# An antibody against a DUF6291 domain, replacement by replacement

Let us begin with a glutamate. It sat in a loop of our target, the DUF6291 domain-containing protein from Holdemanella, and both chains of an antibody Fv met around its negative charge. Nobody measured binding here; every structure and outcome came from computational prediction.

The target sequence: MVDNSKPKTQKIGMVVYFDWIDTLDSLSDKQSSDLMKHILKYGKSLYEGTEIAPPSDPFVKLAFQTMKGQLDRDYQKWLNKCEQNKRNIMKRYNKDESNFDPLNP

The starting antibody: VH: EVQLQQSGAELVKPGASVKISCKASGYISTTDFMNWVKQSRGKSLEWIGYIALGTGNANYNQRFKGKATLTVDKSSSTAYIQLNSLTSEDSAVYYCARSEPTLTSGFDYWGQGTSVTVSS VL: DIVMTQTTSSLSASLGDRVTISCRASQDVFKLLNWYQQKPDGTVKLLLYYASNLASGVPSRFSGSGSGTDYSLTISNLEPEDIATYYCQQRSGGKTTFGGGTKLEIK

Modelled complex:
Amino acid sequence: MVDNSKPKTQKIGMVVYFDWIDTLDSLSDKQSSDLMKHILKYGKSLYEGTEIAPPSDPFVKLAFQTMKGQLDRDYQKWLNKCEQNKRNIMKRYNKDESNFDPLNP
Amino acid sequence: EVQLQQSGAELVKPGASVKISCKASGYISTTDFMNWVKQSRGKSLEWIGYIALGTGNANYNQRFKGKATLTVDKSSSTAYIQLNSLTSEDSAVYYCARSEPTLTSGFDYWGQGTSVTVSS
Amino acid sequence: DIVMTQTTSSLSASLGDRVTISCRASQDVFKLLNWYQQKPDGTVKLLLYYASNLASGVPSRFSGSGSGTDYSLTISNLEPEDIATYYCQQRSGGKTTFGGGTKLEIK
């Protein structure tokens, strides 16, 4: 069970990086397509908390490993922001309660 | 390297609930999953579900929906399974086991198991 | 559900023997097949993953093979510490399942 979070932030996109251009340029068109699809699928699997199959092509798998670290760091940043947003929502909720004066309703 | 330490044995009455902990030490990534596995005496291993350690999102074997609830406390690196409405059929050893997100990986670290005995 | 069948539930062998344990899936599992060892004290350890990859710290006398629906675990040069029950596991379906286990006893 997801712990006590009232609102959840849906993640519908991800950051891509200019540094990937050199890697994509070194791959065939098929391999580059497979790599970009896997990057998106991997990112989605992280944010959904679901399992993922690795790429079948060894060169795509290797290239992806060079990018995985950044994706994992972005995921950690998103986790941290979700926790901050949870705290900010609780502050607004508590602020609304503090504006409610039980002695002067 | 990674070690999974589970809470101790439980002897409980029918209808009760139990909560088993699985504390991880060593390297644990927020990309990892914690799996839970049941083994009744003399029987095979049965997968209950997993929880993603980063998001706290759980995925259940349908046979355990309503029976089991998986949670995680990231600050203490501890995963939990709660078993509700216990019957004698729930008497078993319960294991936690870590996996990476990729399906080509295995359950590479296992807890020592927690025995749950349900008796009247 | 993908049913994993280990038709041999108990197997007896002598020290030094070569032992093969079979596992059959009810459908193609695309080599998403792992092997585990459970010692008599209940300790569970990953032996092989992705059909044939040796897990960290596992002796090379353990090996795995197979594809499609048919998989096997081979233990060469059987040692006393290999007394255990061996389980296969598929990860191809959304619900991972285990075989019934093969208990290995040493004469």
């Amino acid at each position: 069970m997801v712990d006590n979070s009232k609102p959840k932030t849906q993640k519908i996109g991800m950051v891509v990086y200019f540094d990937w251009i050199d890697t994509l340029d070194s791959l065939s068109d098929k391999q580059s397509s497979d790599l970009m699809k896997h990057i998106l699928k991997y990112g989605k699997s992280l944010y959904e908390g679901t399992e993922i199959a690795p790429p079948s092509d060894p060169f795509v798998k290797l290239a992806f490993q060079t990018m995985k670290g950044q994706l994992d760091r972005d995921y950690q940043k998103w986790l941290n922001k979700c926790e901050q947003n949870k705290r900010n929502i609780m502050k607004r909720y508590n602020k609304d309660e503090s504006n409610f004066d039980p002695l002067n309703p | 390297e990674v070690q999974l330490q589970q809470s101790g044995a439980e002897l409980v009455k029918p209808g009760a609930s139990v909560k088993i902990s699985c504390k991880a030490s060593g390297y644990i990534s927020t990309t990892d999953f914690m799996n839970w596995v049941k083994q009744s005496r003399g029987k095979s291993l049965e997968w209950i579900g997993y929880i993603a350690l980063g998001t706290g999102n759980a995925n259940y074997n349908q046979r355990f929906k309503g029976k089991a609830t998986l949670t995680v406390d990231k600050s203490s690196s501890t995963a939990y399974i709660q078993l509700n409405s216990l019957t004698s059929e729930d008497s078993a050893v319960y294991y936690c086991a870590r996996s990476e997100p990729t399906l080509t990986s295995g359950f590479d670290y296992w807890g020592q198991g927690t025995s749950v005995t349900v008796s009247s | 559900d993908i049913v994993m069948t280990q038709t041999t539930s108990s197997l007896s062998a002598s020290l030094g023997d070569r032992v093969t344990i079979s596992c059959r899936a009810s459908q193609d599992v695309f080599k998403l097949l792992n092997w585990y060892q459970q010692k008599p004290d209940g300790t569970v350890k990953l032996l092989l993953y992705y059909a044939s990859n040796l897990a960290s710290g596992v002796p090379s006398r353990f090996s795995g093979s197979g594809s499609g629906t048919d998989y096997s675990l081979t233990i060469s040069n059987l040692e006393p510490e290999d007394i255990a029950t061996y389980y296969c596991q598929q990860r191809s379906g959304g619900k991972t399942t285990f075989g019934g286990g093969t208990k290995l006893e040493i004469k």

With each chain numbered sequentially, that glutamate was target E51, and it formed a salt bridge with light-chain R91. The heavy-chain loops covered target E48 through P54 and reached a helix bearing Y75. Each candidate was compared with the parent sequence, meaning the best design up to that point.

## Heavy-chain T55->R and N57->K

The first candidate, heavy-chain T55->R with N57->K, ranked lower. In CDR-H2, the threonine had rested against target Y75, and the asparagine had hydrogen-bonded to the backbone of target E48. With two long, positive side chains there, no reliable pose emerged, and neither replacement could be blamed alone.

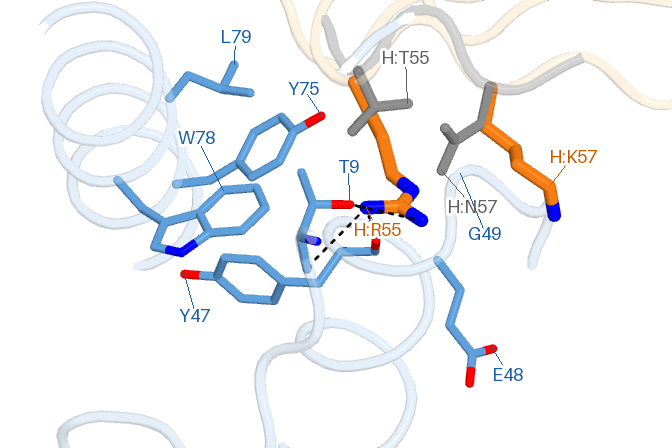
Heavy-chain T55->R and N57->K near target E48 and Y75, with old side chains gray, new ones orange and target residues blue. The close-ups each come from a single predicted structure, whose polar contacts are dashed; only those that persist from model to model count as bonds in the text.

## Heavy-chain A58->P

Heavy-chain A58->P left predicted affinity about the same. Neither alanine nor proline kept a lasting contact with the target from this CDR-H2 position, and the parent sequence stayed.

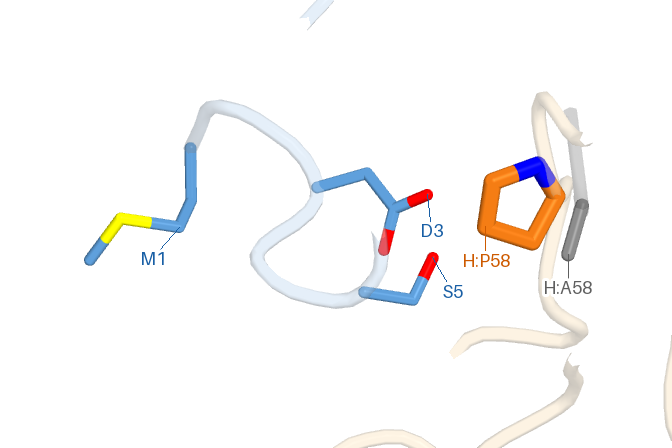
Heavy-chain A58->P, drawn with target M1, D3 and S5.

## Heavy-chain N59->G

Heavy-chain N59->G came out behind in the prediction. This CDR-H2 asparagine had hydrogen-bonded to the backbone of target G49. Glycine removed the amide and may have loosened the chain, perhaps explaining why the antibody's placement became uncertain.

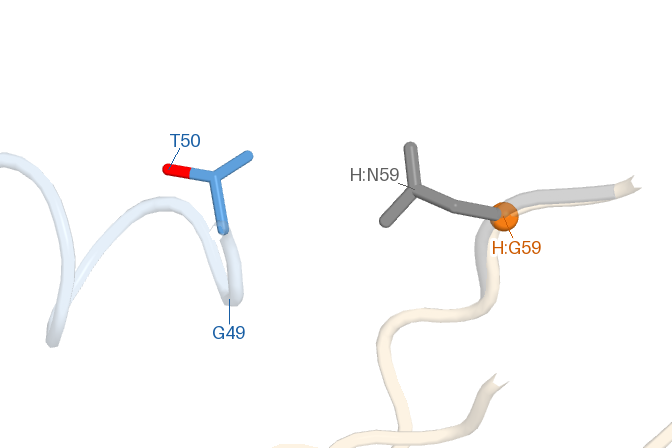
Heavy-chain N59->G, laid onto the parent's pose beside target G49 and T50.

## Heavy-chain T55->F

With heavy-chain T55->F, predicted affinity was lower. Threonine had packed against target Y75 and hydrogen-bonded to it through its own backbone. The candidate gave no dependable complex, possibly because the ring needed more room than this spot offered.

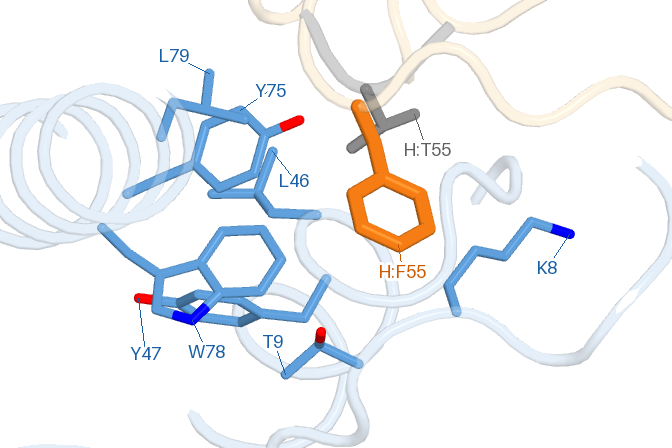
Heavy-chain T55->F near target Y47, Y75 and W78.

## Heavy-chain F33->L

The heavy-chain F33->L candidate was expected to be a weaker binder. The CDR-H1 phenylalanine had lain across target G49, T50 and E51, whereas leucine left the pose unresolved. A flat ring probably covered that loop better than a branched side chain could.

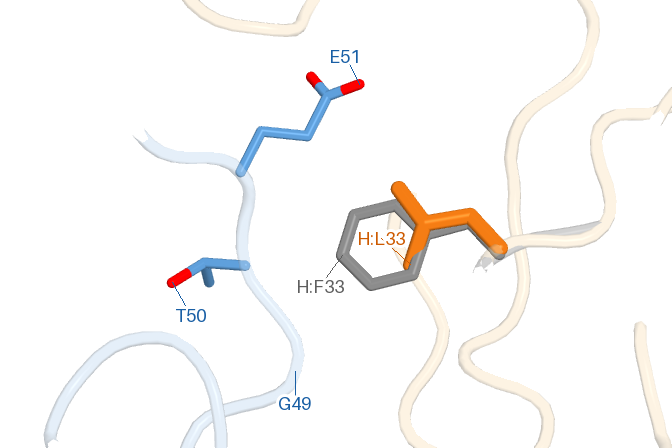
Heavy-chain F33->L, laid onto the parent's pose beside target G49, T50 and E51.

## Light-chain G93->P

Light-chain G93->P ranked higher and entered the parent sequence. In CDR-L3, glycine had made no consistent contact, and proline only grazed target E51. Next door, however, the backbone of light-chain G94 gained a hydrogen bond to that glutamate, while heavy-chain N59 lost its bond to target G49. Proline's ring may have held the loop in a useful shape.

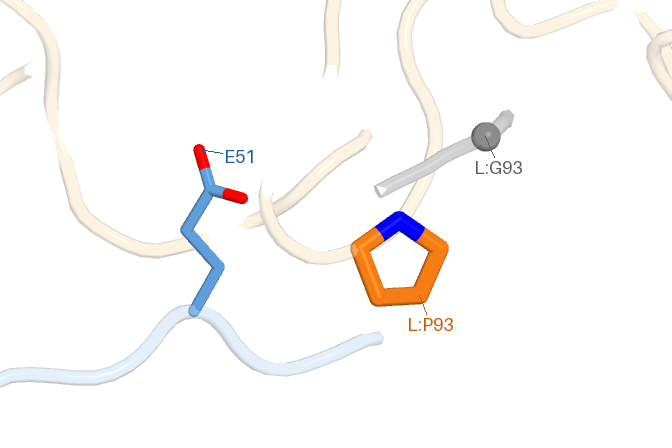
Light-chain G93->P beside target E51, with the old antibody laid onto the new pose.

## Heavy-chain T31->H, A52->S and T55->F

Together, heavy-chain T31->H, A52->S and T55->F ranked far lower. Heavy-chain T31 had touched target L46 and Y75, the alanine had met target G49, and heavy-chain T55 had leaned on target Y75. Each side chain grew, so crowding was plausible, though no trustworthy pose was available to confirm it.

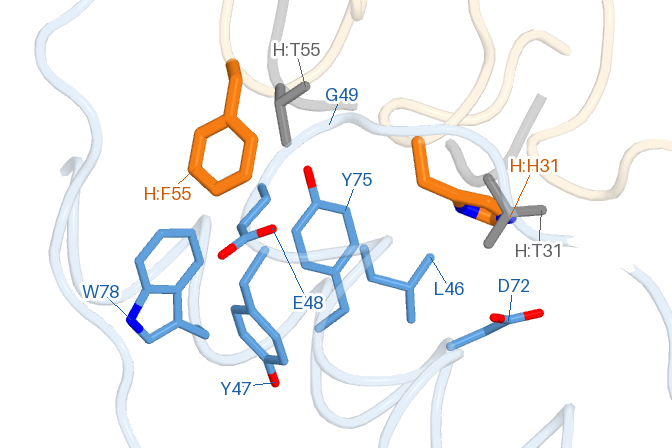
Heavy-chain T55->F and T31->H near target L46, D72 and Y75.

## Heavy-chain F33->R and G54->M

Predicted affinity was far lower for heavy-chain F33->R with G54->M. The ring had covered target G49 through E51, and the glycine had brushed target Y75 and L79. You might have expected arginine to suit the nearby glutamate, but the antibody could not be placed with confidence. Either the lost ring or methionine's bulk could have been responsible.

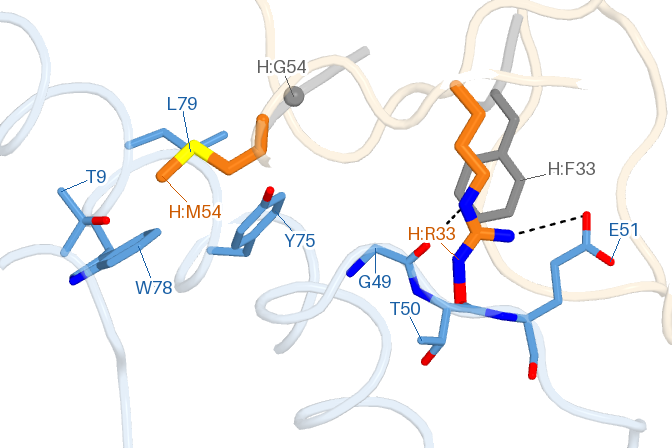
Heavy-chain F33->R and G54->M near target E51, Y75 and L79.

## Heavy-chain T55->N and T104->D

Heavy-chain T55->N with T104->D came out far ahead in the prediction, and both were carried forward. Asparagine traded threonine's packing on target Y75 for a hydrogen bond to the backbone of target Y47. In CDR-H3, aspartate kept the contact with target P54 and added a salt bridge to target K61, while heavy-chain T102 settled against target Y42. The new charge pair was an appealing explanation, but neither replacement was tried alone.

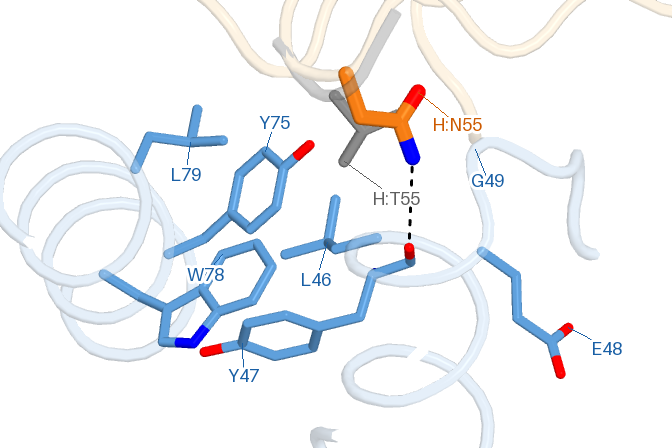
Heavy-chain T55->N near target Y47 and Y75.

## Heavy-chain N55->F and N57->S, light-chain R91->H

Combining heavy-chain N55->F and N57->S with light-chain R91->H gave a candidate expected to be a much weaker binder. The asparagines had bonded to the target backbone at Y47 and E48, and the arginine had paired with target E51. With all those polar partners changed at once, the prediction found no convincing arrangement.

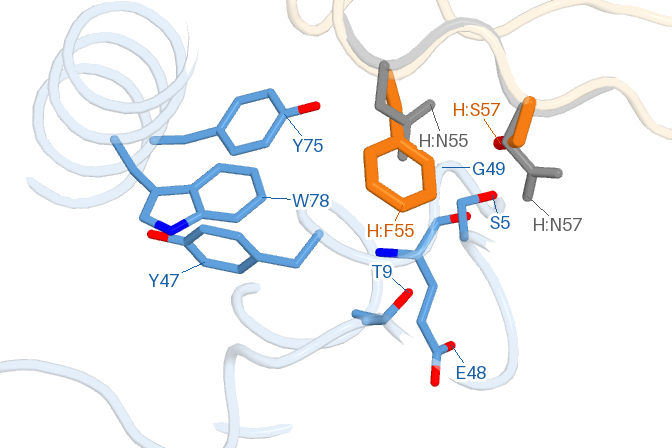
Heavy-chain N55->F and N57->S, laid onto the parent's pose near target Y47, E48 and Y75.

## Light-chain R91->H

On its own, light-chain R91->H ranked far lower. Histidine still touched target E51 and hydrogen-bonded to it, but the salt bridge was gone and the pose moved. Here we had an isolated replacement, and it suggested that a shorter, mostly neutral side chain could not stand in for arginine's reach and charge.

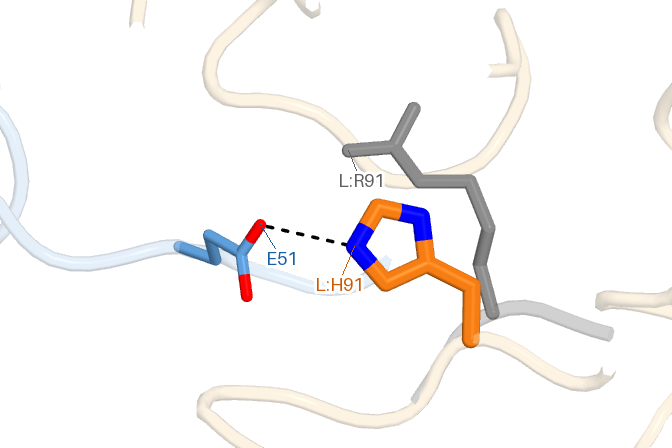
Light-chain R91->H beside target E51.

## Heavy-chain T102->I

Heavy-chain T102->I came out far behind in the prediction. Threonine had packed against target Y42; isoleucine only skimmed target Y47, in a shifted complex. The larger, nonpolar side chain may have disturbed how CDR-H3 sat.

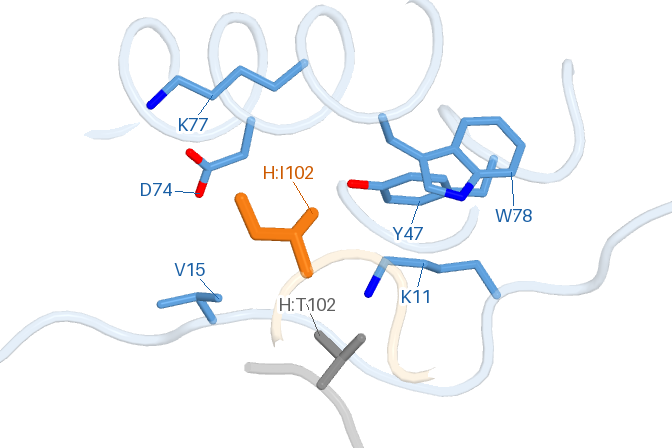
Heavy-chain T102->I near target K11, Y47 and W78, with the old antibody laid onto the new pose.

## Heavy-chain T30->A, N55->T and P101->S

With heavy-chain T30->A, N55->T and P101->S, predicted affinity was higher, and this candidate became the parent sequence. Alanine gave up a hydrogen bond to target Q76 and kept only faint contact with that helix. The restored threonine exchanged the bond to target Y47 for packing and a backbone hydrogen bond with target Y75. Serine preserved proline's backbone pairing with target I52. These mixed changes did not clearly explain the gain.

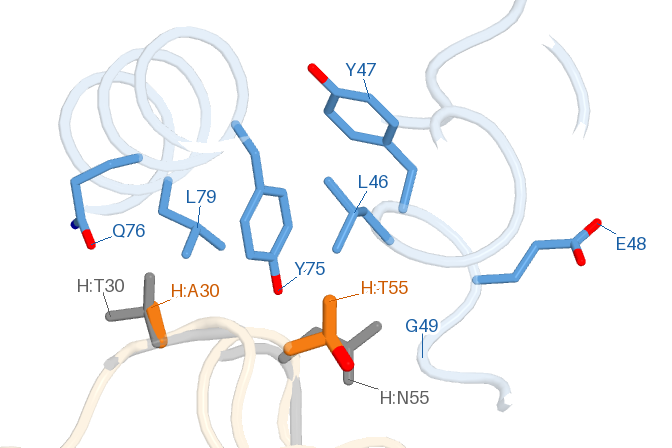
Heavy-chain N55->T and T30->A near target Y47, Y75, Q76 and L79.

## Heavy-chain Y50->D and T102->N, light-chain L32->Q

Heavy-chain Y50->D and T102->N, joined by light-chain L32->Q, ranked far lower. The original residues had packed against target E51, Y42 and P54, respectively, and the new complex was too uncertain to read. Aspartate may have repelled the target glutamate, though lost packing at any of these positions could also have mattered.

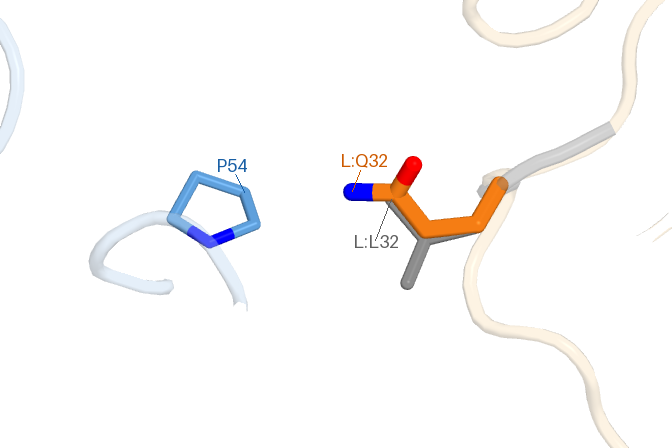
Light-chain L32->Q, laid onto the parent's pose beside target P54.

## Heavy-chain N57->Y and S101->E

The candidate bearing heavy-chain N57->Y and S101->E was expected to be a far weaker binder. Both parent residues had hydrogen-bonded to the target backbone, at E48 and I52. No credible pose remained, perhaps because a bulky ring or an added charge fitted poorly where the chains ran so close.

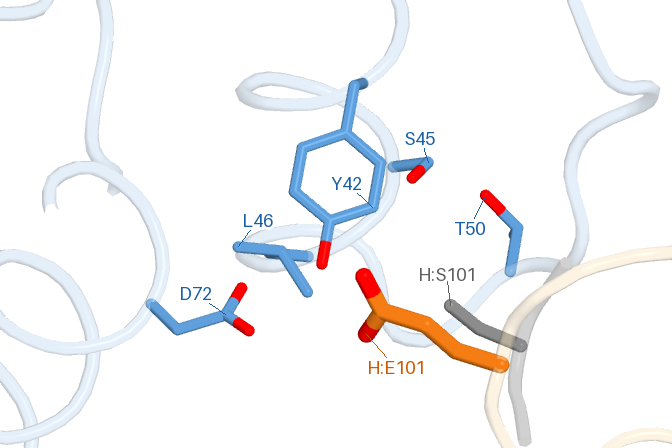
Heavy-chain S101->E, laid onto the parent's pose near target Y42, L46 and D72.

## Heavy-chain T31->I and N57->R

Heavy-chain T31->I with N57->R came out behind in the prediction. Isoleucine kept threonine's packing against target L46, D72 and Y75. Arginine retained the bond to the backbone of target E48 and also reached target K8. The contacts offered no clear reason for the drop.

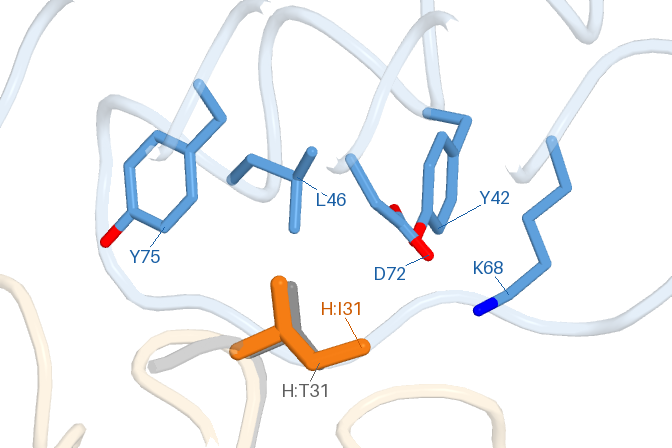
Heavy-chain T31->I near target L46, D72 and Y75.

## The replacements taken together

The best design overall carried heavy-chain T30->A, P101->S and T104->D, plus light-chain G93->P. It ranked far higher than the start, and its interface was predicted with confidence.

Its sequence: VH: EVQLQQSGAELVKPGASVKISCKASGYISATDFMNWVKQSRGKSLEWIGYIALGTGNANYNQRFKGKATLTVDKSSSTAYIQLNSLTSEDSAVYYCARSESTLDSGFDYWGQGTSVTVSS VL: DIVMTQTTSSLSASLGDRVTISCRASQDVFKLLNWYQQKPDGTVKLLLYYASNLASGVPSRFSGSGSGTDYSLTISNLEPEDIATYYCQQRSPGKTTFGGGTKLEIK

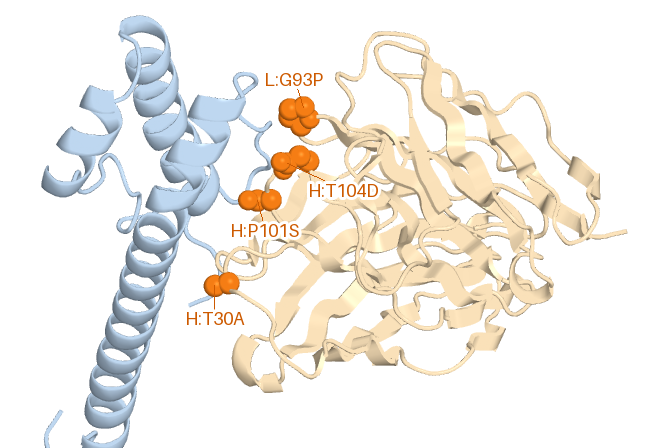
The whole final complex, with the target pale blue, the antibody pale orange and side chains that differ from the start as orange spheres.

So what did this target want? The predictions favored surrounding target E51, with arginine at light-chain 91 for the salt bridge and aromatic rings at heavy-chain 33 and 50 for packing. They also favored proline at light-chain 93, beside the light-chain G94 backbone that bonded to the same glutamate.

Along CDR-H3, the favored design paired the backbones of heavy-chain S101 and L103 with target I52, set heavy-chain T102 against target Y42, and offered the acidic heavy-chain D104 to target K61. Light-chain L32 gave target P54 a nonpolar neighbor. Elsewhere, compact side chains carried the interface: heavy-chain T31 and T55 against target Y75, heavy-chain A52 against target G49, and heavy-chain N57 bonding to the backbone of target E48.

As for what to avoid, the clearest evidence came from single replacements: histidine at light-chain 91 and, in the heavy chain, leucine at 33, phenylalanine at 55, glycine at 59 and isoleucine at 102. Larger side chains at heavy-chain 31, 54, 57 and 101 fell behind too, but were tried only in combinations. Overall, the predictions favored complementary charges opposite target E51 and K61, with little extra bulk where the loops lay close to the target.